Engineer: The target is a bacterial HicB-like antitoxin of toxin-antitoxin system domain-containing protein, possibly a single domain of it.

Target sequence: MPKSPTGFSLAIEYFREEDGRWLADIAALPGVTAYGRTRKQATAAVQALALRLIADRLEHGETVPGPMNVSFIAA

Starting minibinder: SPKRRRRRSETEELVDEIRALAKRFKKILKGKPPEVAEFLIEIVEVMIKMNDDPEIKKAFEEFKKTLEEVLEELIEREEKEEKKKKNG

A model of the two together, with the target as the first chain:
């Protein structure tokens, strides 16, 4: 059971690019996609980008998607 | 020159970015209900578990600690407001 079963998932999907880079995408947050030379770097990059999106929304008085229940970001 | 411009690693850039986000969130959360900080702590706990790189993991752990400190401050502020209502 996920810790936060209601709301949307922040699961990360991974793709390998033709040039060997890793792409990490959080489908629940449109436009939250990041690259890394390794899968681990792509993971950290996309997580930082997700936090930046959340910060931007909160600064502009917007609610984050809600209720904000977080499922596991990766399986 | 013996000190040529060195390319910063992706890890170093990410660590700096995570630390900057922690400072940014510290300011943001002081104007939000405590539940927002609680939610972010849950997110960052997952991020810590997902990261094996010791520098990245440490940066997220520091971020979580910052969020916990802010959460405690917000809880204390609400307790003071409740006392103010009783005394006013």
């Amino acid at each position: 059971m996920p810790k936060s079963p209601t709301g949307f998932s922040l699961a990360i999907e991974y793709f390998r690019e033709e040039d060997g880079r890793w792409l990490a995408d959080i489908a629940a947050l449109p436009g939250v996609t990041a690259y890394g030379r390794t899968r681990k770097q792509a993971t950290a990059a996309v997580q930082a980008l997700a936090l930046r999106l959340i910060a931007d929304r909160l600064e502009h008085g917007e609610t984050v998607p809600g209720p904000m229940n977080v499922s596991f970001i990766a399986a | 020159s013996p000190k040529r411009r060195r390319r910063r690693s992706e890890t170093e850039e990410l660590v700096d970015e995570i630390r900057a986000l922690a400072k940014r969130f510290k300011k943001i959360l002081k104007g939000k209900p405590p539940e927002v900080a609680e939610f972010l702590i849950e997110i960052v706990e997952v991020m810590i578990k997902m990261n094996d790189d010791p520098e990245i993991k440490k940066a997220f752990e520091e971020f979580k600690k910052t969020l916990e400190e802010v959460l405690e401050e917000l809880i204390e502020r609400e307790e003071k407001e409740e006392k103010k209502k009783k005394n006013g």

Analyst: All structures and binding outcomes here are computed predictions, not measurements.

Engineer: The first mutant changes binder leucine 21 to tyrosine and phenylalanine 25 to histidine. On helix 1, Leu21 rests against target Ala48, Leu51 and Arg52, and Phe25 against target Leu51, Ile54, Ala55 and Leu58. What happens?

Analyst: The pair is predicted to weaken binding sharply, so the starting design remains the incumbent. No reliable bound arrangement emerges. Extra bulk at 21 or a polar ring at 25 may suit this largely hydrophobic helix face poorly.

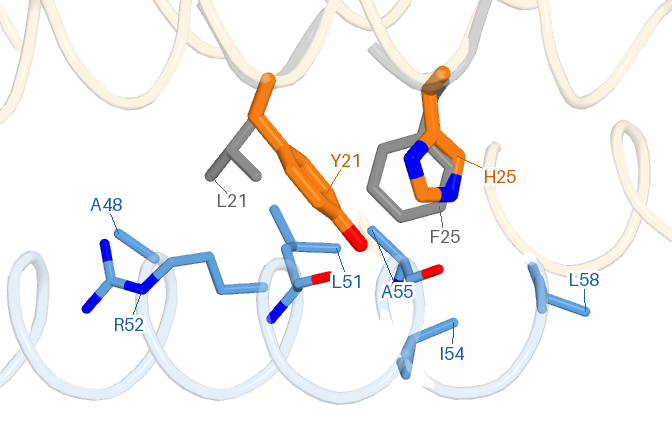
Leucine 21 to tyrosine and phenylalanine 25 to histidine, overlaid on the earlier pose near target Leu51, with old side chains gray, new ones orange and target residues blue. These views use one predicted model apiece and draw its polar contacts as dashes; the description keeps to bonds found in a majority of the models.

Engineer: What about lysine 32 to isoleucine with valine 46 to aspartate? Lys32, in a loop, touches target Leu58 and hydrogen-bonds to its backbone. Val46, on helix 2, has no stable partner.

Analyst: Predicted binding is essentially unchanged, and neither mutation is kept. Ile32 still touches Leu58 without the hydrogen bond, which therefore seems dispensable. Asp46 only grazes target Ser9.

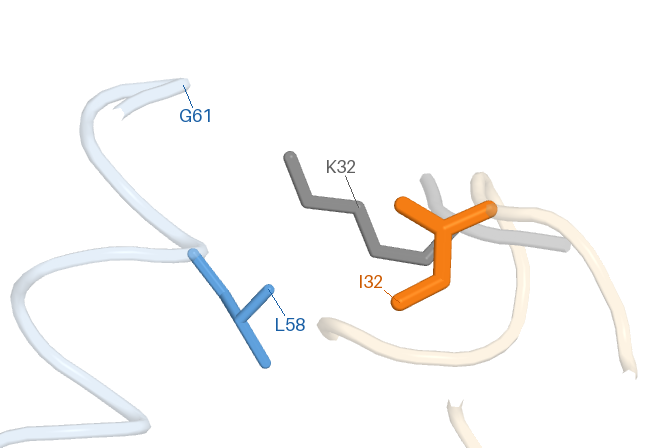
Lysine 32 to isoleucine, near target Leu58 and Gly61.

Engineer: Suppose we change leucine 21 to tryptophan and isoleucine 43 to tryptophan? Leu21 lies against the target helix, and Ile43, on helix 2, meets target Leu10.

Analyst: That is predicted to weaken binding greatly. Trp43 spreads across target Phe8, Leu10, Ile54, Val64 and Pro65, while Trp21 leaves target Ala48 and Leu51 for Ala55, retaining Arg52. Either large ring may keep the helices from seating closely, despite the added contacts.

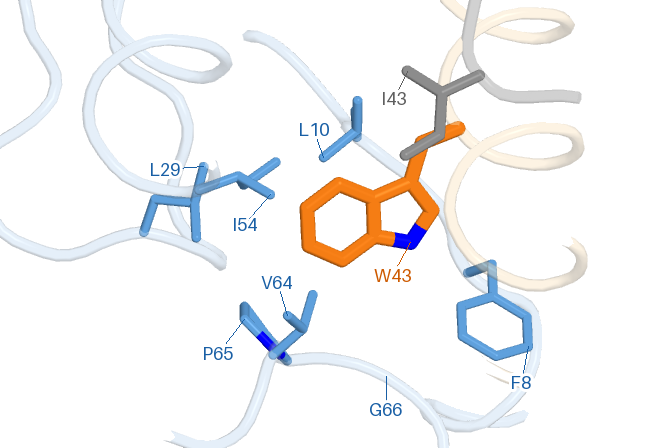
Isoleucine 43 to tryptophan, among target Phe8, Leu10, Ile54 and Val64.

Engineer: Next come arginine 24 to methionine and phenylalanine 25 to tyrosine. Arg24 touches target Ala55 and forms a salt bridge with target Glu59, beside Phe25's hydrophobic patch.

Analyst: The prediction hardly moves. Met24 loses the bridge, while Tyr25 keeps the ring's contacts and hydrogen-bonds to the backbone of target Leu51 and Ala55. The effects may cancel, or both may be small.

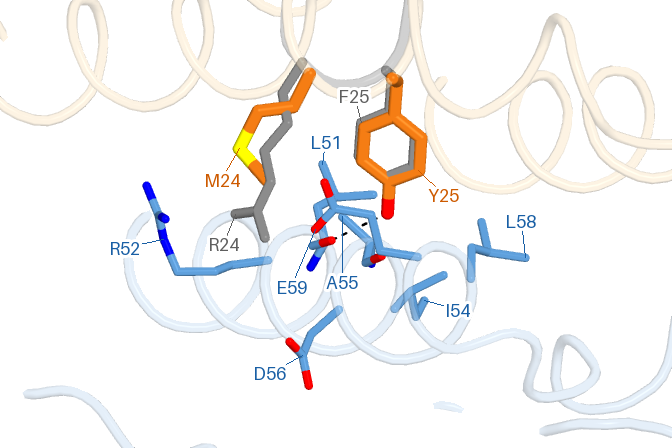
Arginine 24 to methionine and phenylalanine 25 to tyrosine, near target Leu51, Ala55 and Glu59.

Engineer: And arginine 24 to glutamate, reversing the charge beside target Glu59, with isoleucine 56 to methionine? Ile56, on helix 3, touches target Ala44.

Analyst: Binding is predicted to stay about level. Glu24 pairs with target Arg52 instead, and Met56 still covers Ala44. With both charges nearby, position 24 appears adaptable.

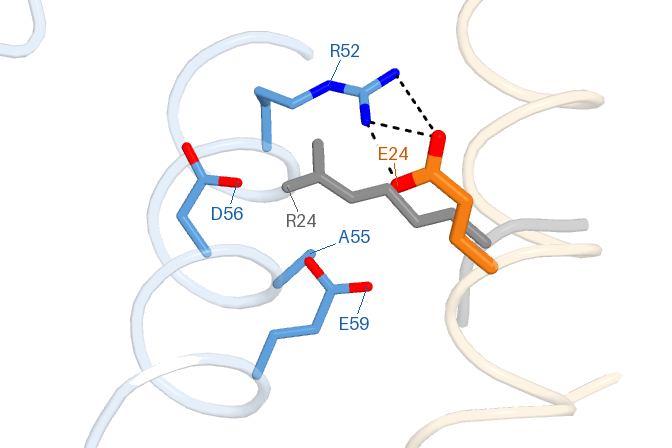
Arginine 24 to glutamate, near target Arg52 and Glu59.

Engineer: Now take phenylalanine 25 to methionine, leucine 40 to lysine and phenylalanine 60 to leucine. Phe25 covers its patch, Leu40 on helix 2 grazes target Ile54, and Phe60 on helix 3 brushes target Gln47 and Leu51.

Analyst: This mutant is predicted to weaken binding severely, and the model cannot place it with confidence. Lys40 may put a charge among the binder's hydrophobic residues, though losing the aromatic rings could also matter.

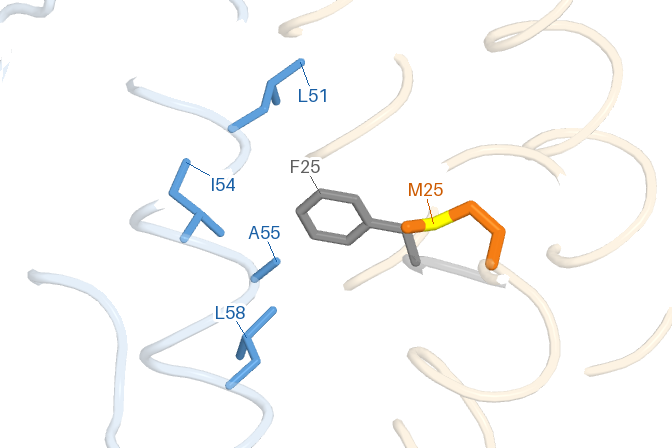
Phenylalanine 25 to methionine, overlaid on the earlier pose near target Leu51 and Ile54.

Engineer: How do arginine 7 to leucine, leucine 14 to alanine and isoleucine 28 to glutamine fare? Arg7 sits near the like-charged target Arg37. On helix 1, Leu14 covers target Ala44 and Ala45, and Ile28 meets target Ala55, Leu58 and Glu59.

Analyst: They are predicted to weaken binding. Leu7 and Ala14 have no lasting target contact, and Gln28 gives up Leu58 while hydrogen-bonding to Glu59 and the Ala55 backbone. Lost hydrophobic packing probably outweighs any relief from repulsion.

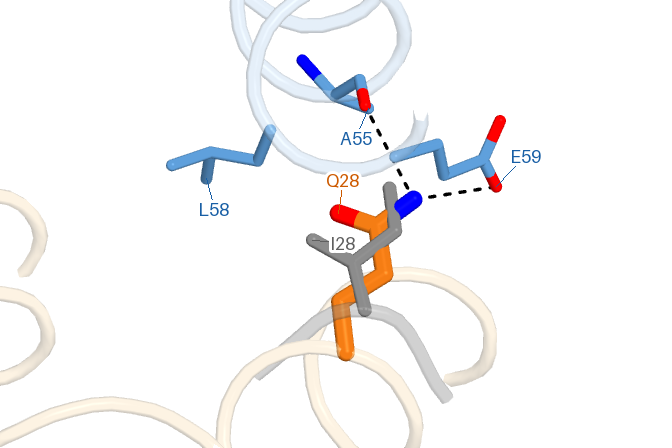
Isoleucine 28 to glutamine, near target Ala55, Leu58 and Glu59.

Engineer: What of leucine 21 to isoleucine and phenylalanine 25 to isoleucine, where both old residues share target Leu51?

Analyst: No appreciable change in binding is predicted. Ile21 keeps leucine's partners, while Ile25 reaches only target Ala55. Apparently a smaller hydrophobic residue can serve at 25.

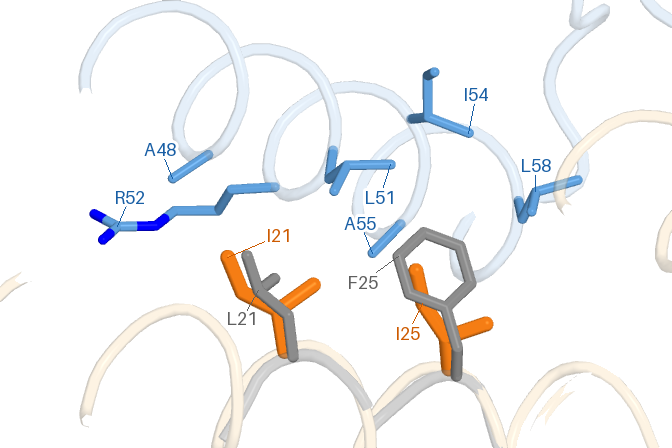
Leucine 21 to isoleucine and phenylalanine 25 to isoleucine, near target Ala48, Leu51 and Ala55.

Engineer: Then phenylalanine 25 to leucine with isoleucine 43 to valine, at the target's Leu51 patch and Leu10 respectively?

Analyst: Predicted binding holds steady. Leu25 touches only target Ala55, and Val43 meets target Phe8 and Leu10. Binder Leu40 and Phe60 settle against target Ile54 and Leu51, perhaps compensating for the missing ring.

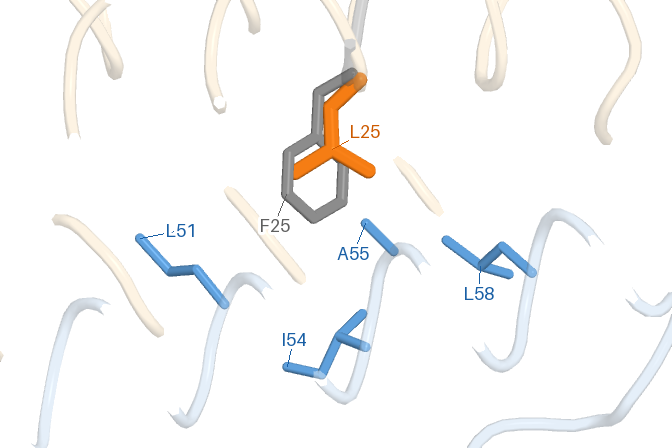
Phenylalanine 25 to leucine, near target Leu51, Ile54 and Ala55.

Engineer: Consider lysine 32 to tyrosine and methionine 50 to glutamine. Lys32 holds target Leu58, and Met50, ending helix 2, leans on target Ile12.

Analyst: Together they are predicted to strengthen binding, and this mutant becomes the incumbent. Tyr32 retains the Leu58 packing and backbone hydrogen bond and adds target Ile73. Gln50 keeps Ile12 while hydrogen-bonding to target Gln47 and the Leu10 backbone. Both add interactions without sacrificing old ones, so either could account for the gain.

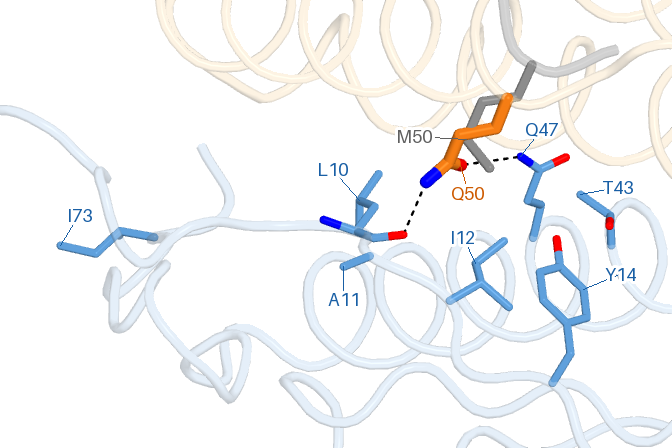
Methionine 50 to glutamine, near target Leu10, Ile12 and Gln47.

Engineer: On that incumbent, what about isoleucine 43 to tyrosine, methionine 47 to leucine and phenylalanine 63 to valine? Ile43 now touches target Phe8 and Leu10. Met47, on helix 2, meets target Leu10, Gln47 and Leu51, and Phe63, on helix 3, also meets Leu51.

Analyst: The combination is predicted to weaken binding. Tyr43 extends to target Ala50, Leu51 and Ile54, but Leu47 loses Leu10 and Val63 loses steady contact. Crowding at 43 or thinner packing nearby could be responsible.

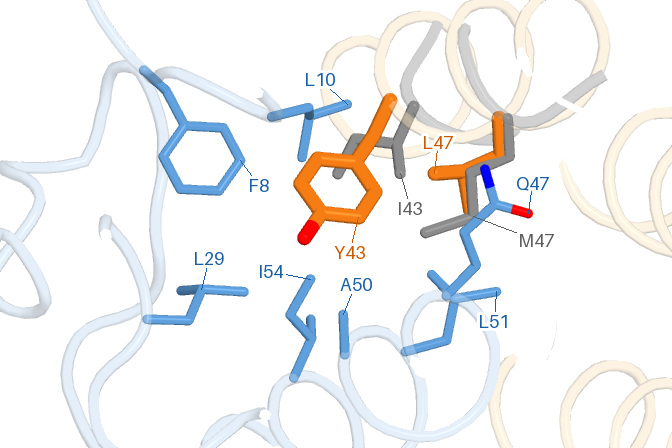
Isoleucine 43 to tyrosine and methionine 47 to leucine, near target Leu10, Gln47 and Leu51.

Engineer: And glycine 31 to phenylalanine with methionine 47 to phenylalanine? Gly31, ending helix 1, has no regular partner, while Met47 lies between target Leu10 and Leu51.

Analyst: These are predicted to strengthen binding, and both enter the incumbent. Phe47 preserves methionine's contacts, including a backbone hydrogen bond to target Gln47, and reaches target Ile26. Phe31 finds no consistent partner, so fuller packing at 47 is the likelier explanation, although this mutant does not isolate it.

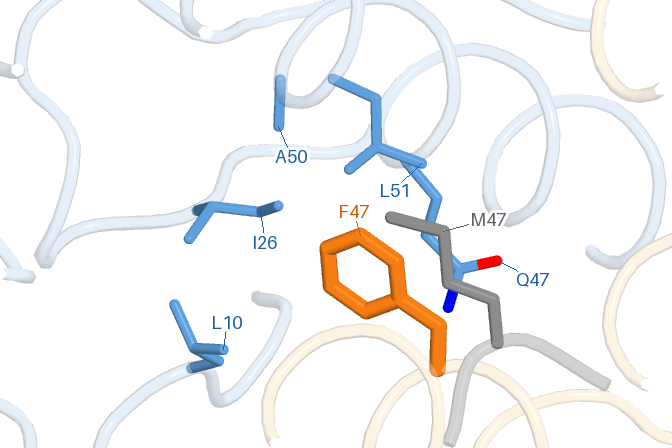
Methionine 47 to phenylalanine, among target Leu10, Ile26, Gln47 and Leu51.

Engineer: On helix 2, how about valine 36 to phenylalanine and glutamate 42 to methionine? Val36 now just skims target Leu58, and Glu42 has no fixed contact.

Analyst: Binding is predicted to remain much the same. Phe36 meets target Leu58 and Met68, and Met42 meets target Pro5. These peripheral contacts seem to add little.

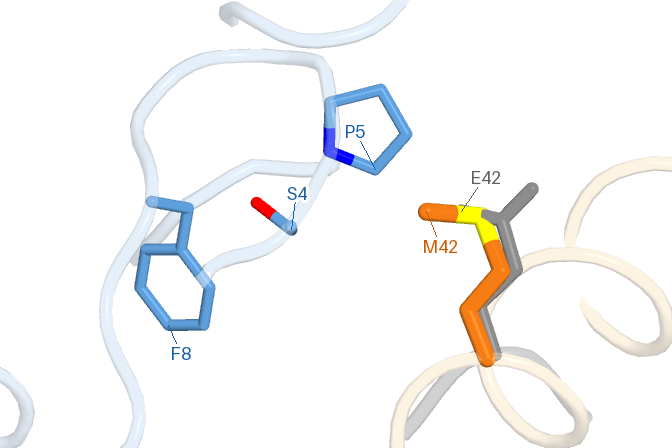
Glutamate 42 to methionine, near target Pro5 and Phe8.

Engineer: Take phenylalanine 25 to leucine, valine 36 to threonine and phenylalanine 60 to tyrosine. Phe25 covers target Leu51, Ile54 and Ala55, Val36 skims target Leu58, and Phe60 meets target Gln47 and Leu51.

Analyst: Here the mutations are predicted to weaken binding. Leu25 retains only Ala55, Thr36 touches Leu58, and Tyr60 adds a hydrogen bond to Gln47. Leu25 was tolerated in an earlier background, so the new hydroxyls may be costly, but the contacts leave this unresolved.

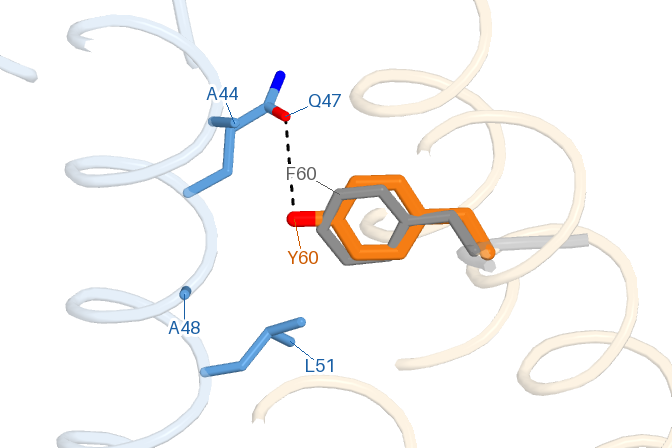
Phenylalanine 60 to tyrosine, near target Gln47 and Leu51.

Engineer: What follows from glutamate 17 to glutamine, aspartate 52 to tryptophan and phenylalanine 63 to tyrosine? Glu17, on helix 1, forms a salt bridge with target Arg52. Binder Asp52, in a loop, grazes target Lys40, and Phe63 touches target Leu51.

Analyst: The set is predicted to weaken binding markedly. Gln17 keeps only a hydrogen bond to Arg52, Trp52 lies against Lys40, and Tyr63 still meets Leu51. Removing acids that face positive residues is a plausible cause, as is burying a hydroxyl at 63.

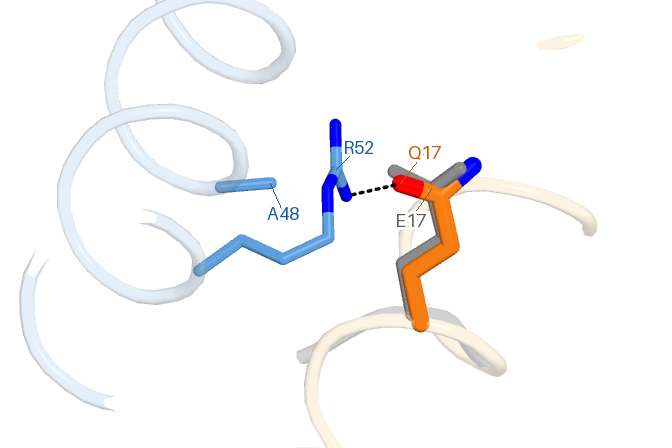
Glutamate 17 to glutamine, near target Ala48 and Arg52.

Engineer: And arginine 24 to histidine with glutamate 42 to serine? Arg24 touches target Ala55 and pairs with target Glu59, while Glu42 remains unengaged.

Analyst: Predicted binding shows no real shift. His24 hydrogen-bonds to Glu59, and Ser42 is also unengaged. Again the salt bridge at 24 looks optional.

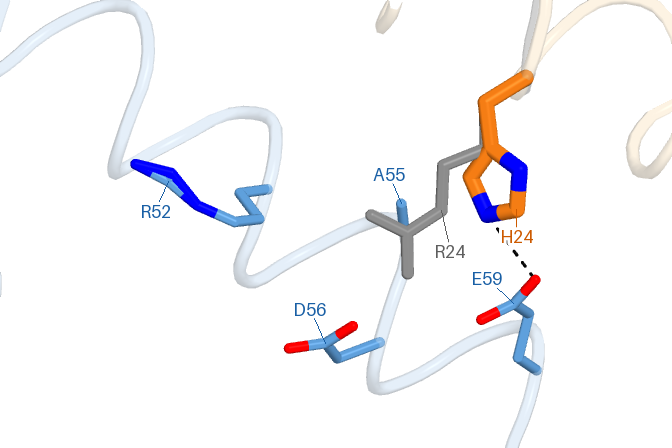
Arginine 24 to histidine, near target Ala55 and Glu59.

Engineer: Now lysine 30 to glutamine, valine 36 to alanine and phenylalanine 39 to tyrosine? Lys30, on helix 1, has no settled contact, and Val36 skims target Leu58. Phe39, on helix 2, touches target Phe8, Pro67 and Met68.

Analyst: This mutant is predicted to strengthen binding and takes over as the incumbent. Tyr39 lies against target Ile54, Val64 and Pro65 and hydrogen-bonds to the Pro65 backbone. Gln30 and Ala36 make no steady contact. The tyrosine may anchor that target loop, possibly with room supplied by Ala36, but their contributions cannot be separated.

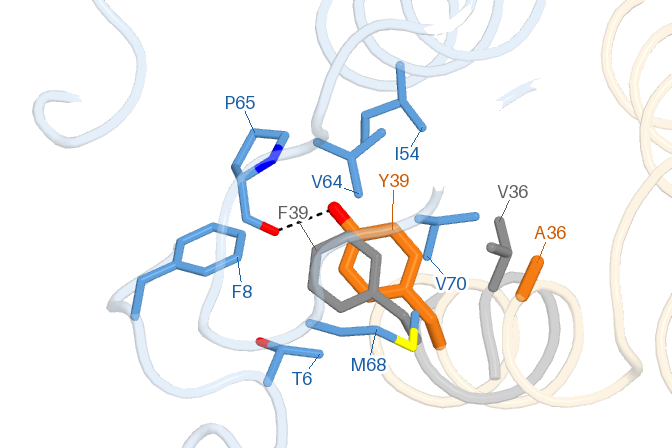
Phenylalanine 39 to tyrosine and valine 36 to alanine, near target Ile54, Val64 and Pro65.

Engineer: What about leucine 14 to glutamine and tyrosine 39 to leucine? Leu14 covers target Gln41, Ala44 and Ala45, and Tyr39 holds the loop at target Pro65.

Analyst: That pairing is predicted to weaken binding. Gln14 hydrogen-bonds to the Gln41 backbone but loses Ala45. Leu39 has no hydroxyl to offer Pro65 and meets target Met68, Ser71 and Phe72 instead. Either loss could explain the decline.

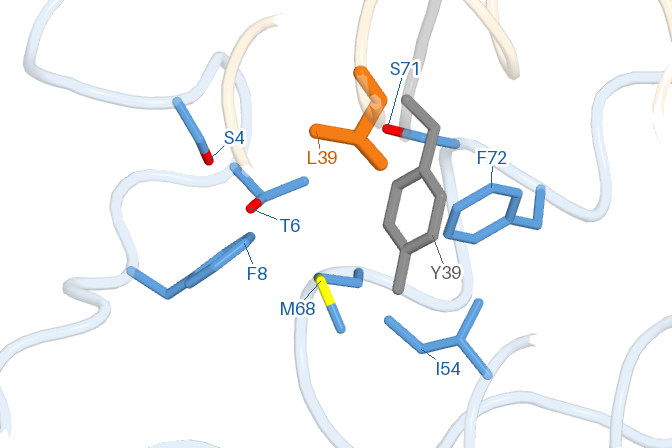
Tyrosine 39 to leucine, near target Met68, Ser71 and Phe72.

Engineer: And threonine 11 to methionine, phenylalanine 31 to glycine and valine 46 to glutamine? Thr11, on helix 1, hydrogen-bonds to target Gln41. Phe31 brushes target Ile73 and Ala75, and Val46 touches target Pro2 and Leu10.

Analyst: Binding is predicted to be practically unaltered, so the incumbent stands. Met11 rests on target Lys40 and Gln41, Gly31 forms a backbone hydrogen bond with Ala75, and Gln46 hydrogen-bonds to the backbone of target Phe8 and Leu10. The ring at 31 appears unnecessary in this setting.

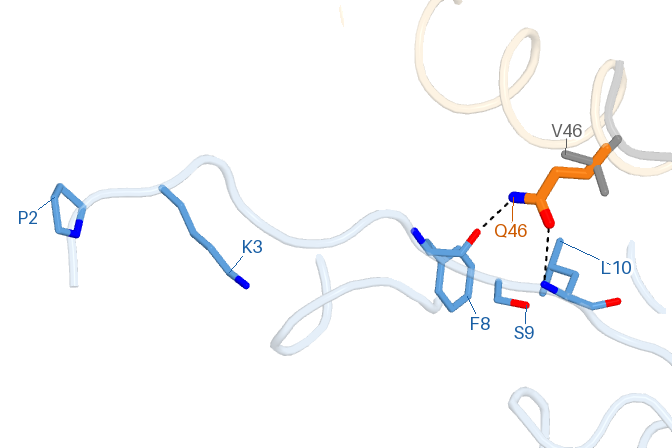
Valine 46 to glutamine, near target Pro2, Phe8 and Leu10.

Engineer: Which design comes out best?

Analyst: The one carrying Gln30, Phe31, Tyr32, Ala36, Tyr39, Phe47 and Gln50. Together these are predicted to strengthen binding greatly over the start, with a confidently modelled interface.

Final sequence: SPKRRRRRSETEELVDEIRALAKRFKKILQFYPPEAAEYLIEIVEVFIKQNDDPEIKKAFEEFKKTLEEVLEELIEREEKEEKKKKNG

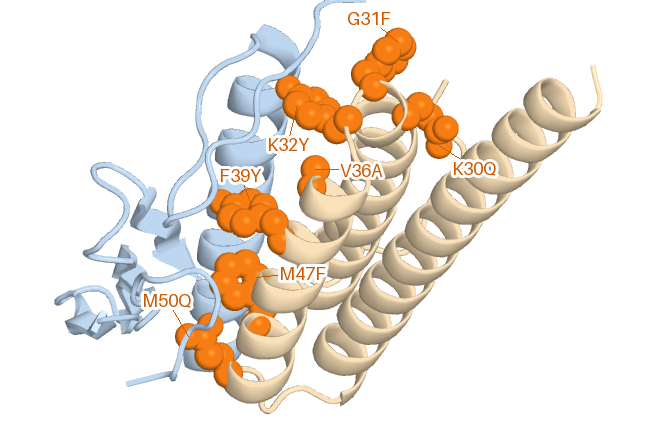
The final complex, with the target pale blue, the binder pale orange and side chains that differ from the start as orange spheres.

Engineer: What does this target want from a binder?

Analyst: The predictions favor hydrophobic cover along the target helix from Ala44 to Leu58, supplied by binder Leu14, Leu21, Phe25 and Ile28, with Phe47, Phe60 and Phe63 gathered around target Leu51. They favor side chains that both pack and hydrogen-bond to the target backbone: binder Tyr32 at Leu58, Tyr39 at Pro65 and Gln50 at Leu10. Binder Glu17 is worth keeping opposite target Arg52, whereas 24, 42 and 46 appear permissive.

The predictions favor medium or small aliphatic residues at 21 and 43 over large rings. They also argue against shrinking Leu14 or making it polar, putting a charge at 40, and replacing Phe60 or Phe63. Because the mutations came in groups, each of these preferences is an inference.